The target is a ClbS/DfsB family four-helix bundle protein from a Chloroflexota bacterium, possibly one domain of a longer chain. Its designed partner is a 75-residue minibinder. All structures and binding changes described here are computational predictions, not experimental observations.

Target sequence: MNDSDPKSKADVLGAIDSAWTTLVSFFEPLTGAQMTVPTDAAGWSVKDHLVHLAVWLQAVPALVEGRSLAAALGVSEETYREGFDAVNAELHRQTQHIALDDVLRRLRDTHASTRDLLEKMDEQDFFKPFNHFQPASTRTYPIVRWIIGDTAEHYLEHIPWMRAIIESDPG

Starting binder sequence: MTKEEFAEKLGKLLPTDSEPYPEDRAKKALKLIDEARAKGLTTPAQIIRFIAEKQVQTNFEPGKYTDEELDKLVE

This is the structural model for those sequences.
Amino acid sequence: MNDSDPKSKADVLGAIDSAWTTLVSFFEPLTGAQMTVPTDAAGWSVKDHLVHLAVWLQAVPALVEGRSLAAALGVSEETYREGFDAVNAELHRQTQHIALDDVLRRLRDTHASTRDLLEKMDEQDFFKPFNHFQPASTRTYPIVRWIIGDTAEHYLEHIPWMRAIIESDPG
Amino acid sequence: MTKEEFAEKLGKLLPTDSEPYPEDRAKKALKLIDEARAKGLTTPAQIIRFIAEKQVQTNFEPGKYTDEELDKLVE
């Protein structure tokens, strides 16, 4: 999955649109109770997974605009340096009490604004090195790898996990 | 150190957005270790650098470390 990087801006936007449609089709028919009451072994509800996606989307504009990724995620630089397990634990603590309607609004708004920003980017910017945008980094891989990873790929990865939550909770 | 133990340590060093399911991360690491070894990479540092090129959604940057430092991180 990660080895099949998009080869054009059009491919990136197409993959994002397709994955977004798949994600919305998954959660739109769910009830508020289905999205908030059952949890997985880590204590995450569907709502928690959805807000996690929304927060990581915020890193994409920050990345391409050369801004702090820690600030964009809403964590300290210390937490960010500890690694993504520490980041995700802190994000869950910050967001688990946000009301479902606010989570859904945030997810939709963040997707739309991120998609709009990516649509306005020049083709060549997708294939510039990560450290062109984040100069303190030693990473030289094309920035498109991060972009697709936190958009289309991230949306699709969480769907089976969320589906398992609503299918297995009564037990 | 077994391959499974190495994969677990790599998952802690190179976490991805596979939270909350760390077992999927360990499976991905095992596959990537196999790929690295098939290319002739044998030391932990060589394998860490290979995997970091494949799993880009991490904040760990092996480029900031010497090979000796990387080998020690997973001992």

The site spans several target helices and their adjoining loops. It combines aromatic residues (Tyr80, Phe84, Tyr141, Trp161) with acidic ones (Asp85, Asp150, Glu157) and basic ones (Arg139, Arg145). The binder meets it mainly through loops around positions 15–21 and 56–64. Each step makes substitutions in the reference, the best binder so far, which at first is the starting design.

## Step 1: Positions 59 and 60

Changing Asn59 to Arg and Phe60 to His gives a large predicted loss. In the reference, loop residue Asn59 hydrogen-bonds to the backbone of target Tyr80 and lies against Tyr80, Gly83 and Phe84, while Phe60 only grazes target Arg139. The variant cannot be placed reliably. Arginine may be too long for this niche, but the pair does not separate the effects.

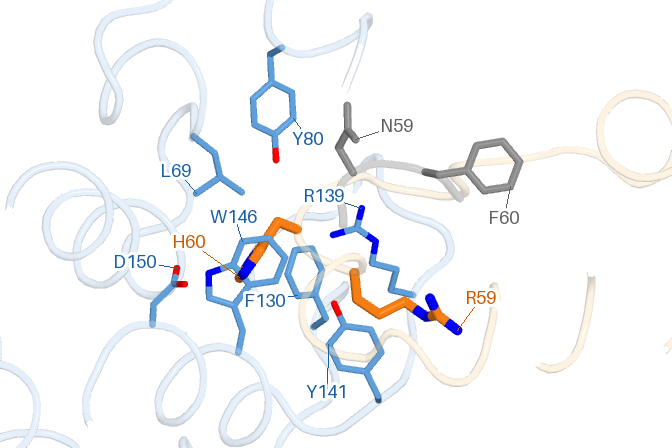
Asn59 to Arg and Phe60 to His, overlaid on the reference pose near Tyr80 and Arg139, with old side chains gray, new ones orange and target residues blue. The close-ups each come from a single predicted structure, whose polar contacts are dashed; the description keeps to bonds found in a majority of the models.

## Step 2: Positions 19 and 57

Glu19 to Asp with Gln57 to Lys is predicted to be tolerated, with little net change. Gln57 rests against target Gly149, and lysine extends this loop contact to Trp146 and a salt bridge with Asp150. Position 19, however, trades proximity to one target acid, Asp85, for another, Glu157. The effects may cancel or may both be small. The reference is unchanged.

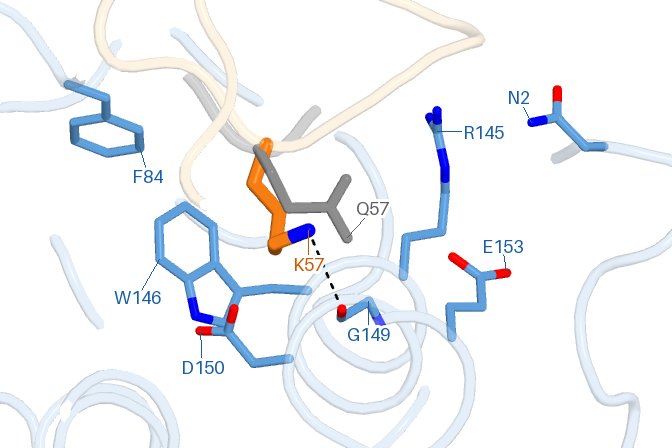
Gln57 to Lys beside target Trp146, Gly149 and Asp150.

## Step 3: Position 59

With Asn59 to Met, predicted affinity decreases sharply. No dependable pose emerges, and Asn59 stays. Methionine could pack against aromatic rings, but its side chain cannot donate a hydrogen bond to the backbone of target Tyr80. This substitution shows that altering position 59 is damaging in the model even with Phe60 intact.

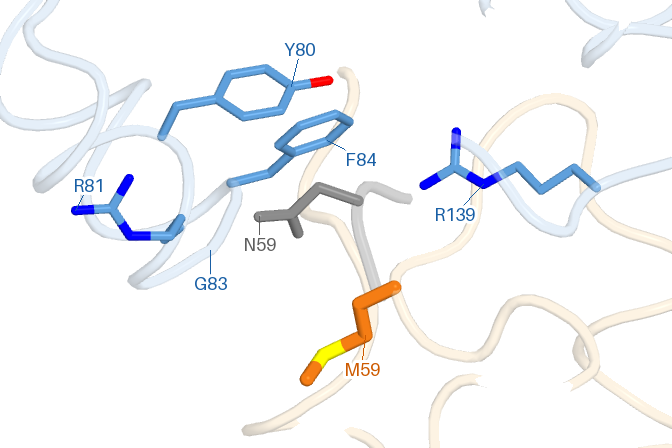
Asn59 to Met, overlaid on the reference pose near target Tyr80, Gly83 and Phe84.

## Step 4: Positions 18 and 61

Ser18 to Thr together with Glu61 to Ala is predicted to be severely damaging. The variant's placement is uncertain. In the reference, Ser18 hydrogen-bonds to target Glu157, while Glu61 hydrogen-bonds to target Ser137 and Thr138 and forms a salt bridge with Arg139. Threonine keeps a hydroxyl, whereas alanine removes the whole carboxylate, making position 61 the likelier, though unproven, cause. Neither substitution is kept.

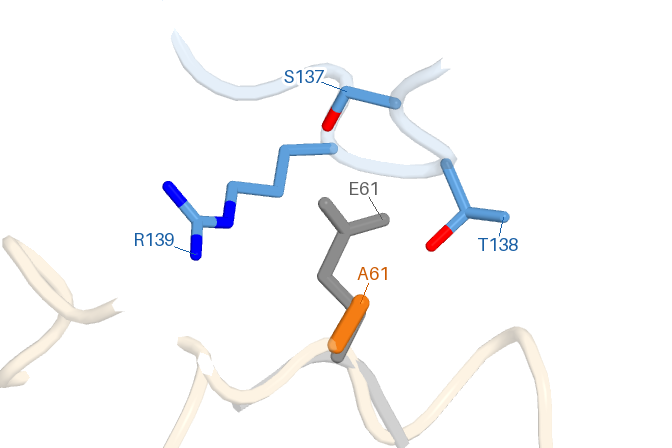
Glu61 to Ala, overlaid on the reference pose beside target Ser137, Thr138 and Arg139.

## Step 5: Position 59

Asn59 to Ala produces a large predicted loss. Again the model finds no convincing complex. Alanine is small, so crowding cannot account for every result here. Together, the three replacements suggest that the niche by target Tyr80 needs both the compact shape and the hydrogen bonding of asparagine, which is retained.

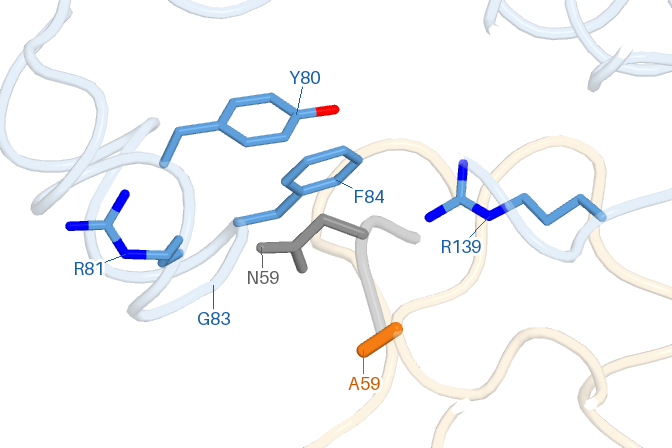
Asn59 to Ala, overlaid on the reference pose near target Tyr80 and Phe84.

## Step 6: Position 18

Ser18 to Trp leaves predicted affinity essentially unchanged. The hydrogen bond to target Glu157 gives way to packing against target Trp161. This loop position evidently has room for a large ring, whose contact may offset the lost bond. The reference keeps serine.

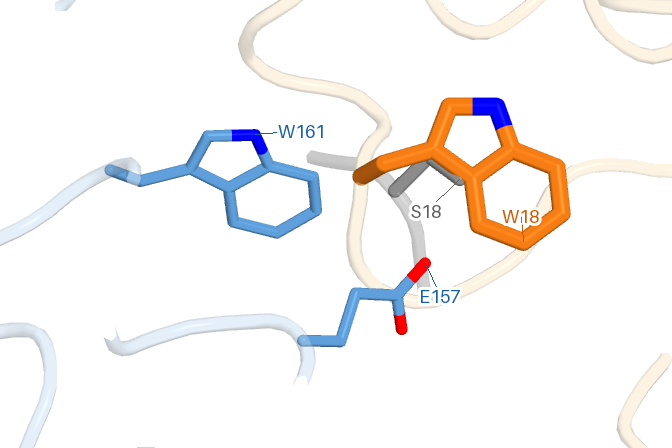
Ser18 to Trp near target Glu157 and Trp161.

## Step 7: Positions 17 and 19

Combining Asp17 to Pro with Glu19 to Ala is predicted to be advantageous, and the variant becomes the reference. Previously, Asp17 lay near target Asp150 and Glu19 near target Asp85, placing like charges together. Pro17 now nestles against target Trp56 and Phe84, and its backbone hydrogen-bonds to His52 and Asn88. Ala19 makes only light contact, while binder Tyr21 gains a hydrogen bond to target His49. Relief of repulsion and better loop seating are plausible explanations, although neither substitution can be credited alone.

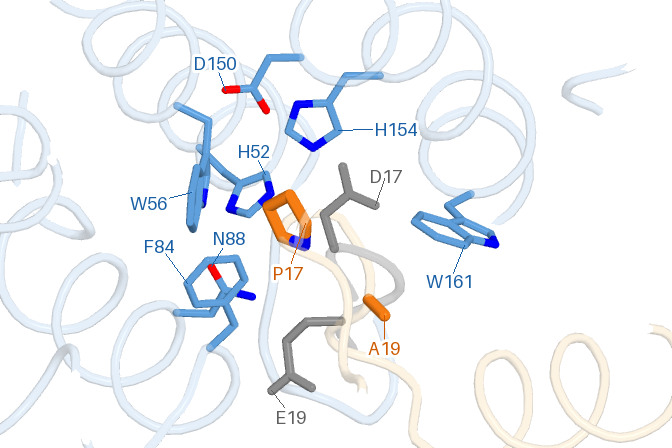
Asp17 to Pro and Glu19 to Ala among target His52, Trp56, Phe84, Asn88 and Asp150.

## Step 8: Positions 28 and 53

Predicted affinity decreases steeply with Lys28 to Asp and Glu53 to His. In the reference, these helical residues form salt bridges, Lys28 with target Glu157 and Glu53 with target Arg145. The variant has no trustworthy pose, but the chemistry suggests a reason: aspartate would face another acid, and histidine offers arginine no negative charge. Their separate contributions are unknown, and both are discarded.

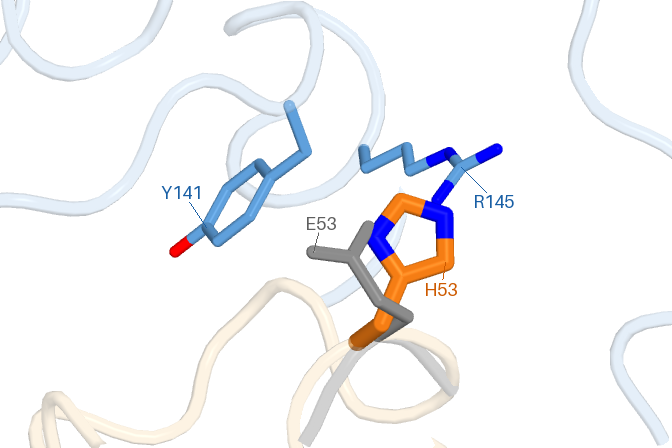
Glu53 to His, overlaid on the reference pose near target Tyr141 and Arg145.

## Step 9: Position 63

Gly63 to His brings a predicted loss. Either residue merely brushes target Thr138, so local contacts do not explain it. Elsewhere, binder Gln57 loses a hydrogen bond to the backbone of target Gly149. Glycine, which is retained, may allow a loop conformation less accessible to histidine.

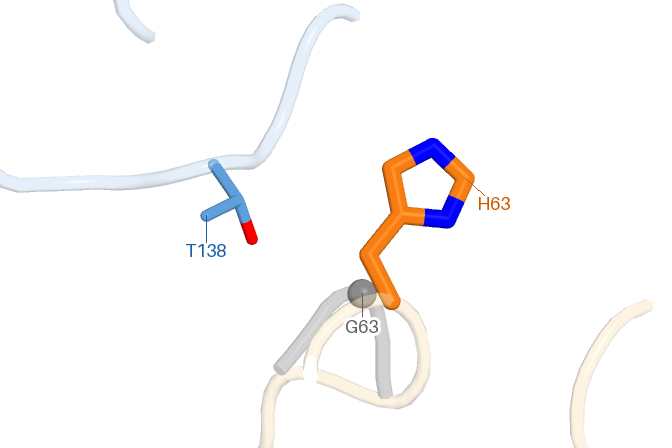
Gly63 to His beside target Thr138.

## Step 10: Position 18

Ser18 to Ala is predicted to be tolerated, with no appreciable change. Alanine lies against target Glu157 and Trp161 but lacks serine's hydrogen bond to Glu157 and its backbone bond to His158. As with tryptophan, the hydroxyl appears dispensable. With no advantage in replacing it, Ser18 remains.

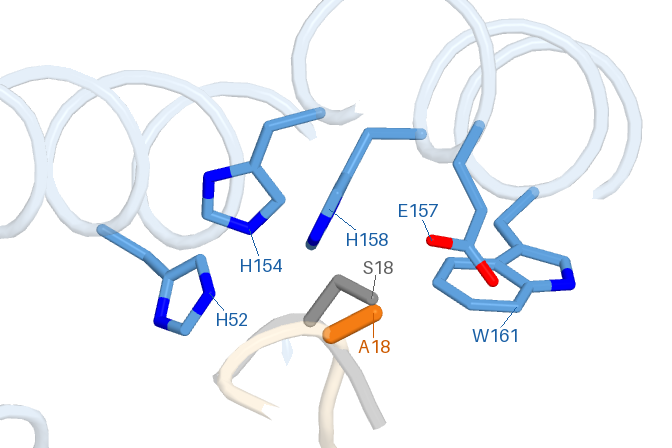
Ser18 to Ala near target Glu157, His158 and Trp161.

## Step 11: Position 20

Predicted affinity holds steady with Pro20 to Val. Both side chains rest on target Trp44, suggesting that a small nonpolar group suffices and that the proline ring is not essential to this loop. The reference stays as it is.

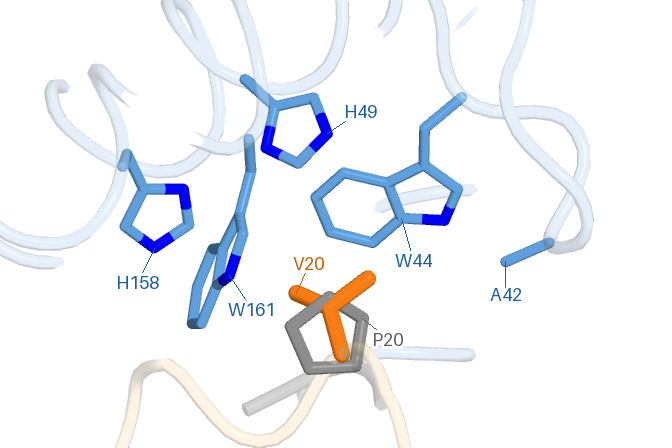
Pro20 to Val beside target Trp44.

## Step 12: Position 57

With Gln57 to Asn, predicted affinity increases, giving a new reference. Both residues pack against target Trp146 and Gly149, but the hydrogen bond moves from the backbone of Gly149 to that of Trp146. The shorter, less flexible side chain may present its amide with better geometry. Compared with the lysine of step 2, this hints that fit matters more here than charge.

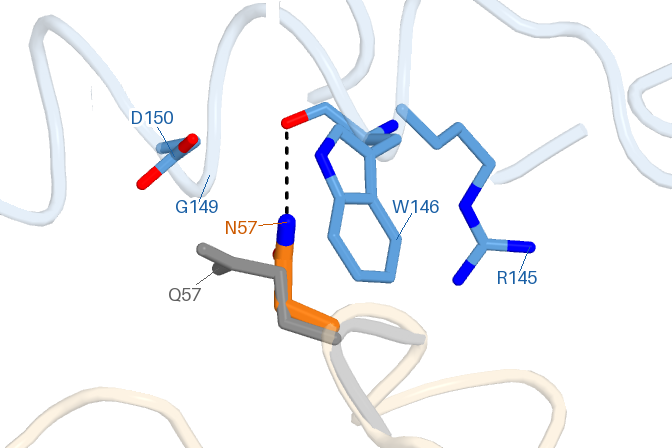
Gln57 to Asn near target Trp146 and Gly149.

## Step 13: Position 56

Val56 to Thr is predicted to be damaging. Threonine preserves this loop residue's backbone hydrogen bond to target Tyr141 and its packing against Tyr141 and Arg145. It even adds a bond to the backbone of Arg145, and binder Asn57 gains one to target Asp150. The contacts therefore do not explain the loss; partly burying a hydroxyl may cost more than the new bonds return. Valine is kept.

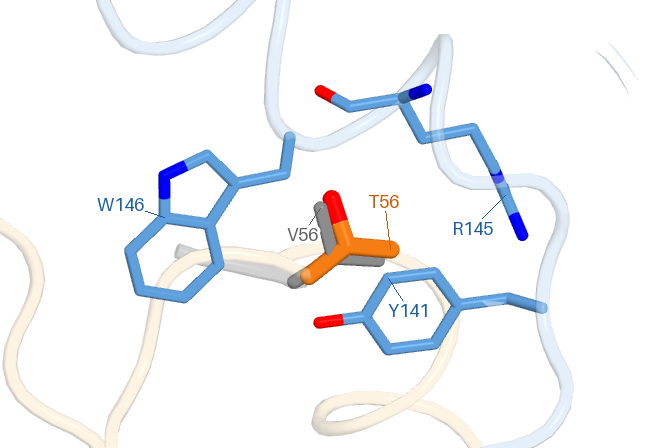
Val56 to Thr beside target Tyr141 and Arg145.

## Step 14: Positions 56 and 61

A large predicted loss follows Val56 to Leu with Glu61 to Arg. Leucine loses contact with target Tyr141 and scarcely reaches Arg145. Arg61 makes no stable contact, as might be expected when a positive charge replaces the partner of target Arg139. Binder Glu53 and Asn57 also lose hydrogen bonds, so the disruption spreads. Either substitution could be responsible, and neither is carried forward.

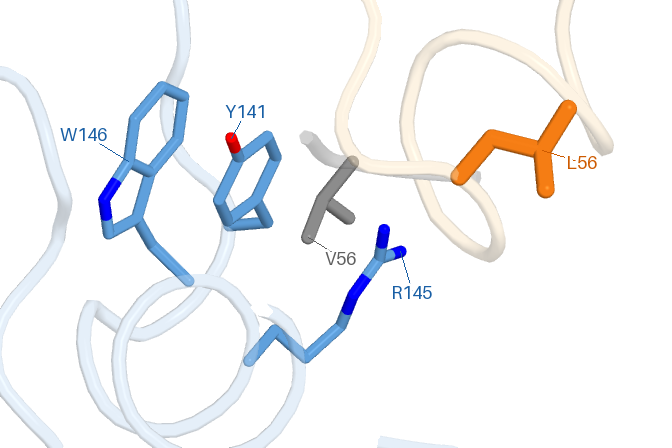
Val56 to Leu near target Tyr141, Arg145 and Trp146.

## Step 15: Positions 17 and 25

Pro17 to His with Arg25 to Gln yields a predicted gain and becomes the reference. Histidine retains proline's backbone bonds and its packing on target Trp56 and Phe84. It also reaches target Asp150 and His154 and hydrogen-bonds to the backbone of Gly149. In the binder's second helix, Gln25 replaces a salt bridge to target Asp85 with a hydrogen bond. Fuller occupation of the pocket by His17 is a plausible cause, but neither change is tested alone.

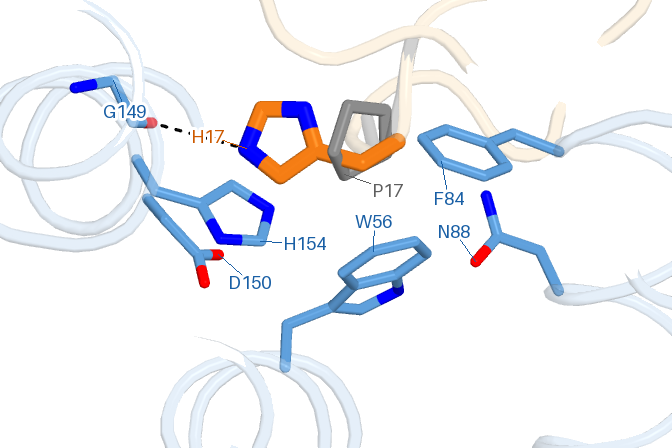
Pro17 to His among target Trp56, Phe84, Gly149, Asp150 and His154.

## Step 16: Position 56

Val56 to Pro is predicted to be tolerated, with neither gain nor loss. Proline maintains the backbone bond to target Tyr141 and the packing against Tyr141 and Arg145. Set beside threonine and leucine, it suggests a preference for compact, nonpolar side chains. Val56 remains.

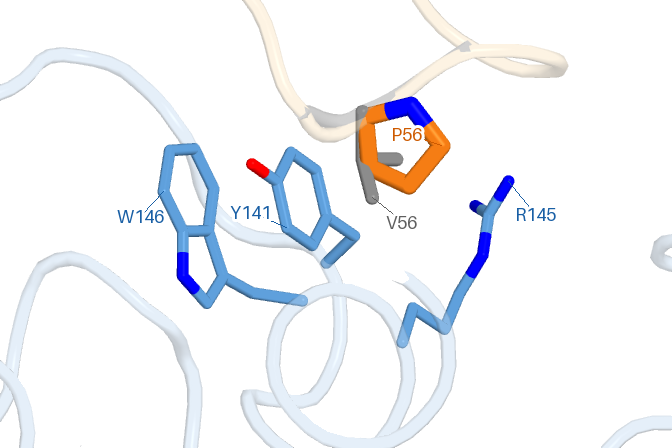
Val56 to Pro beside target Tyr141 and Arg145.

## The resulting design

The best design is the reference from step 15, carrying Asp17 to His, Glu19 to Ala, Arg25 to Gln and Gln57 to Asn. It shows a large predicted gain over the start, and its interface is modelled with confidence.

Final binder sequence: MTKEEFAEKLGKLLPTHSAPYPEDQAKKALKLIDEARAKGLTTPAQIIRFIAEKQVNTNFEPGKYTDEELDKLVE

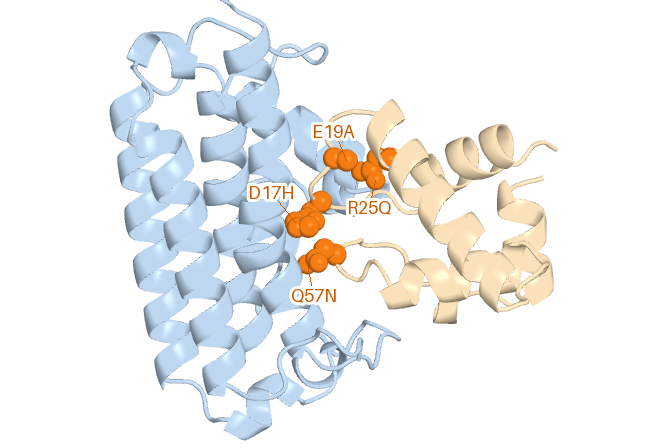
The final complex, with the target pale blue, the binder pale orange and side chains that differ from the start as orange spheres.

## What the target prefers

In the binder's later loop, the predictions most clearly favor Asn59 against target Tyr80 and Phe84. They also favor asparagine at 57 beside target Trp146, a compact nonpolar residue at 56 against target Tyr141, and glycine at 63. Evidence from paired substitutions supports keeping Glu61, Glu53 and Lys28 opposite target Arg139, Arg145 and Glu157, respectively.

In the earlier loop, the favored combination is histidine at 17, in the pocket by target Trp56 and Phe84, with alanine at 19, accompanied by helical Gln25. Binder Tyr21 bonds to target Asp40 and His49 but is untested, while positions 18 and 20 accept some variation. The predictions argue against acids facing the target's acidic residues, a positive charge at 61, threonine at 56 and any of the tested replacements for Asn59.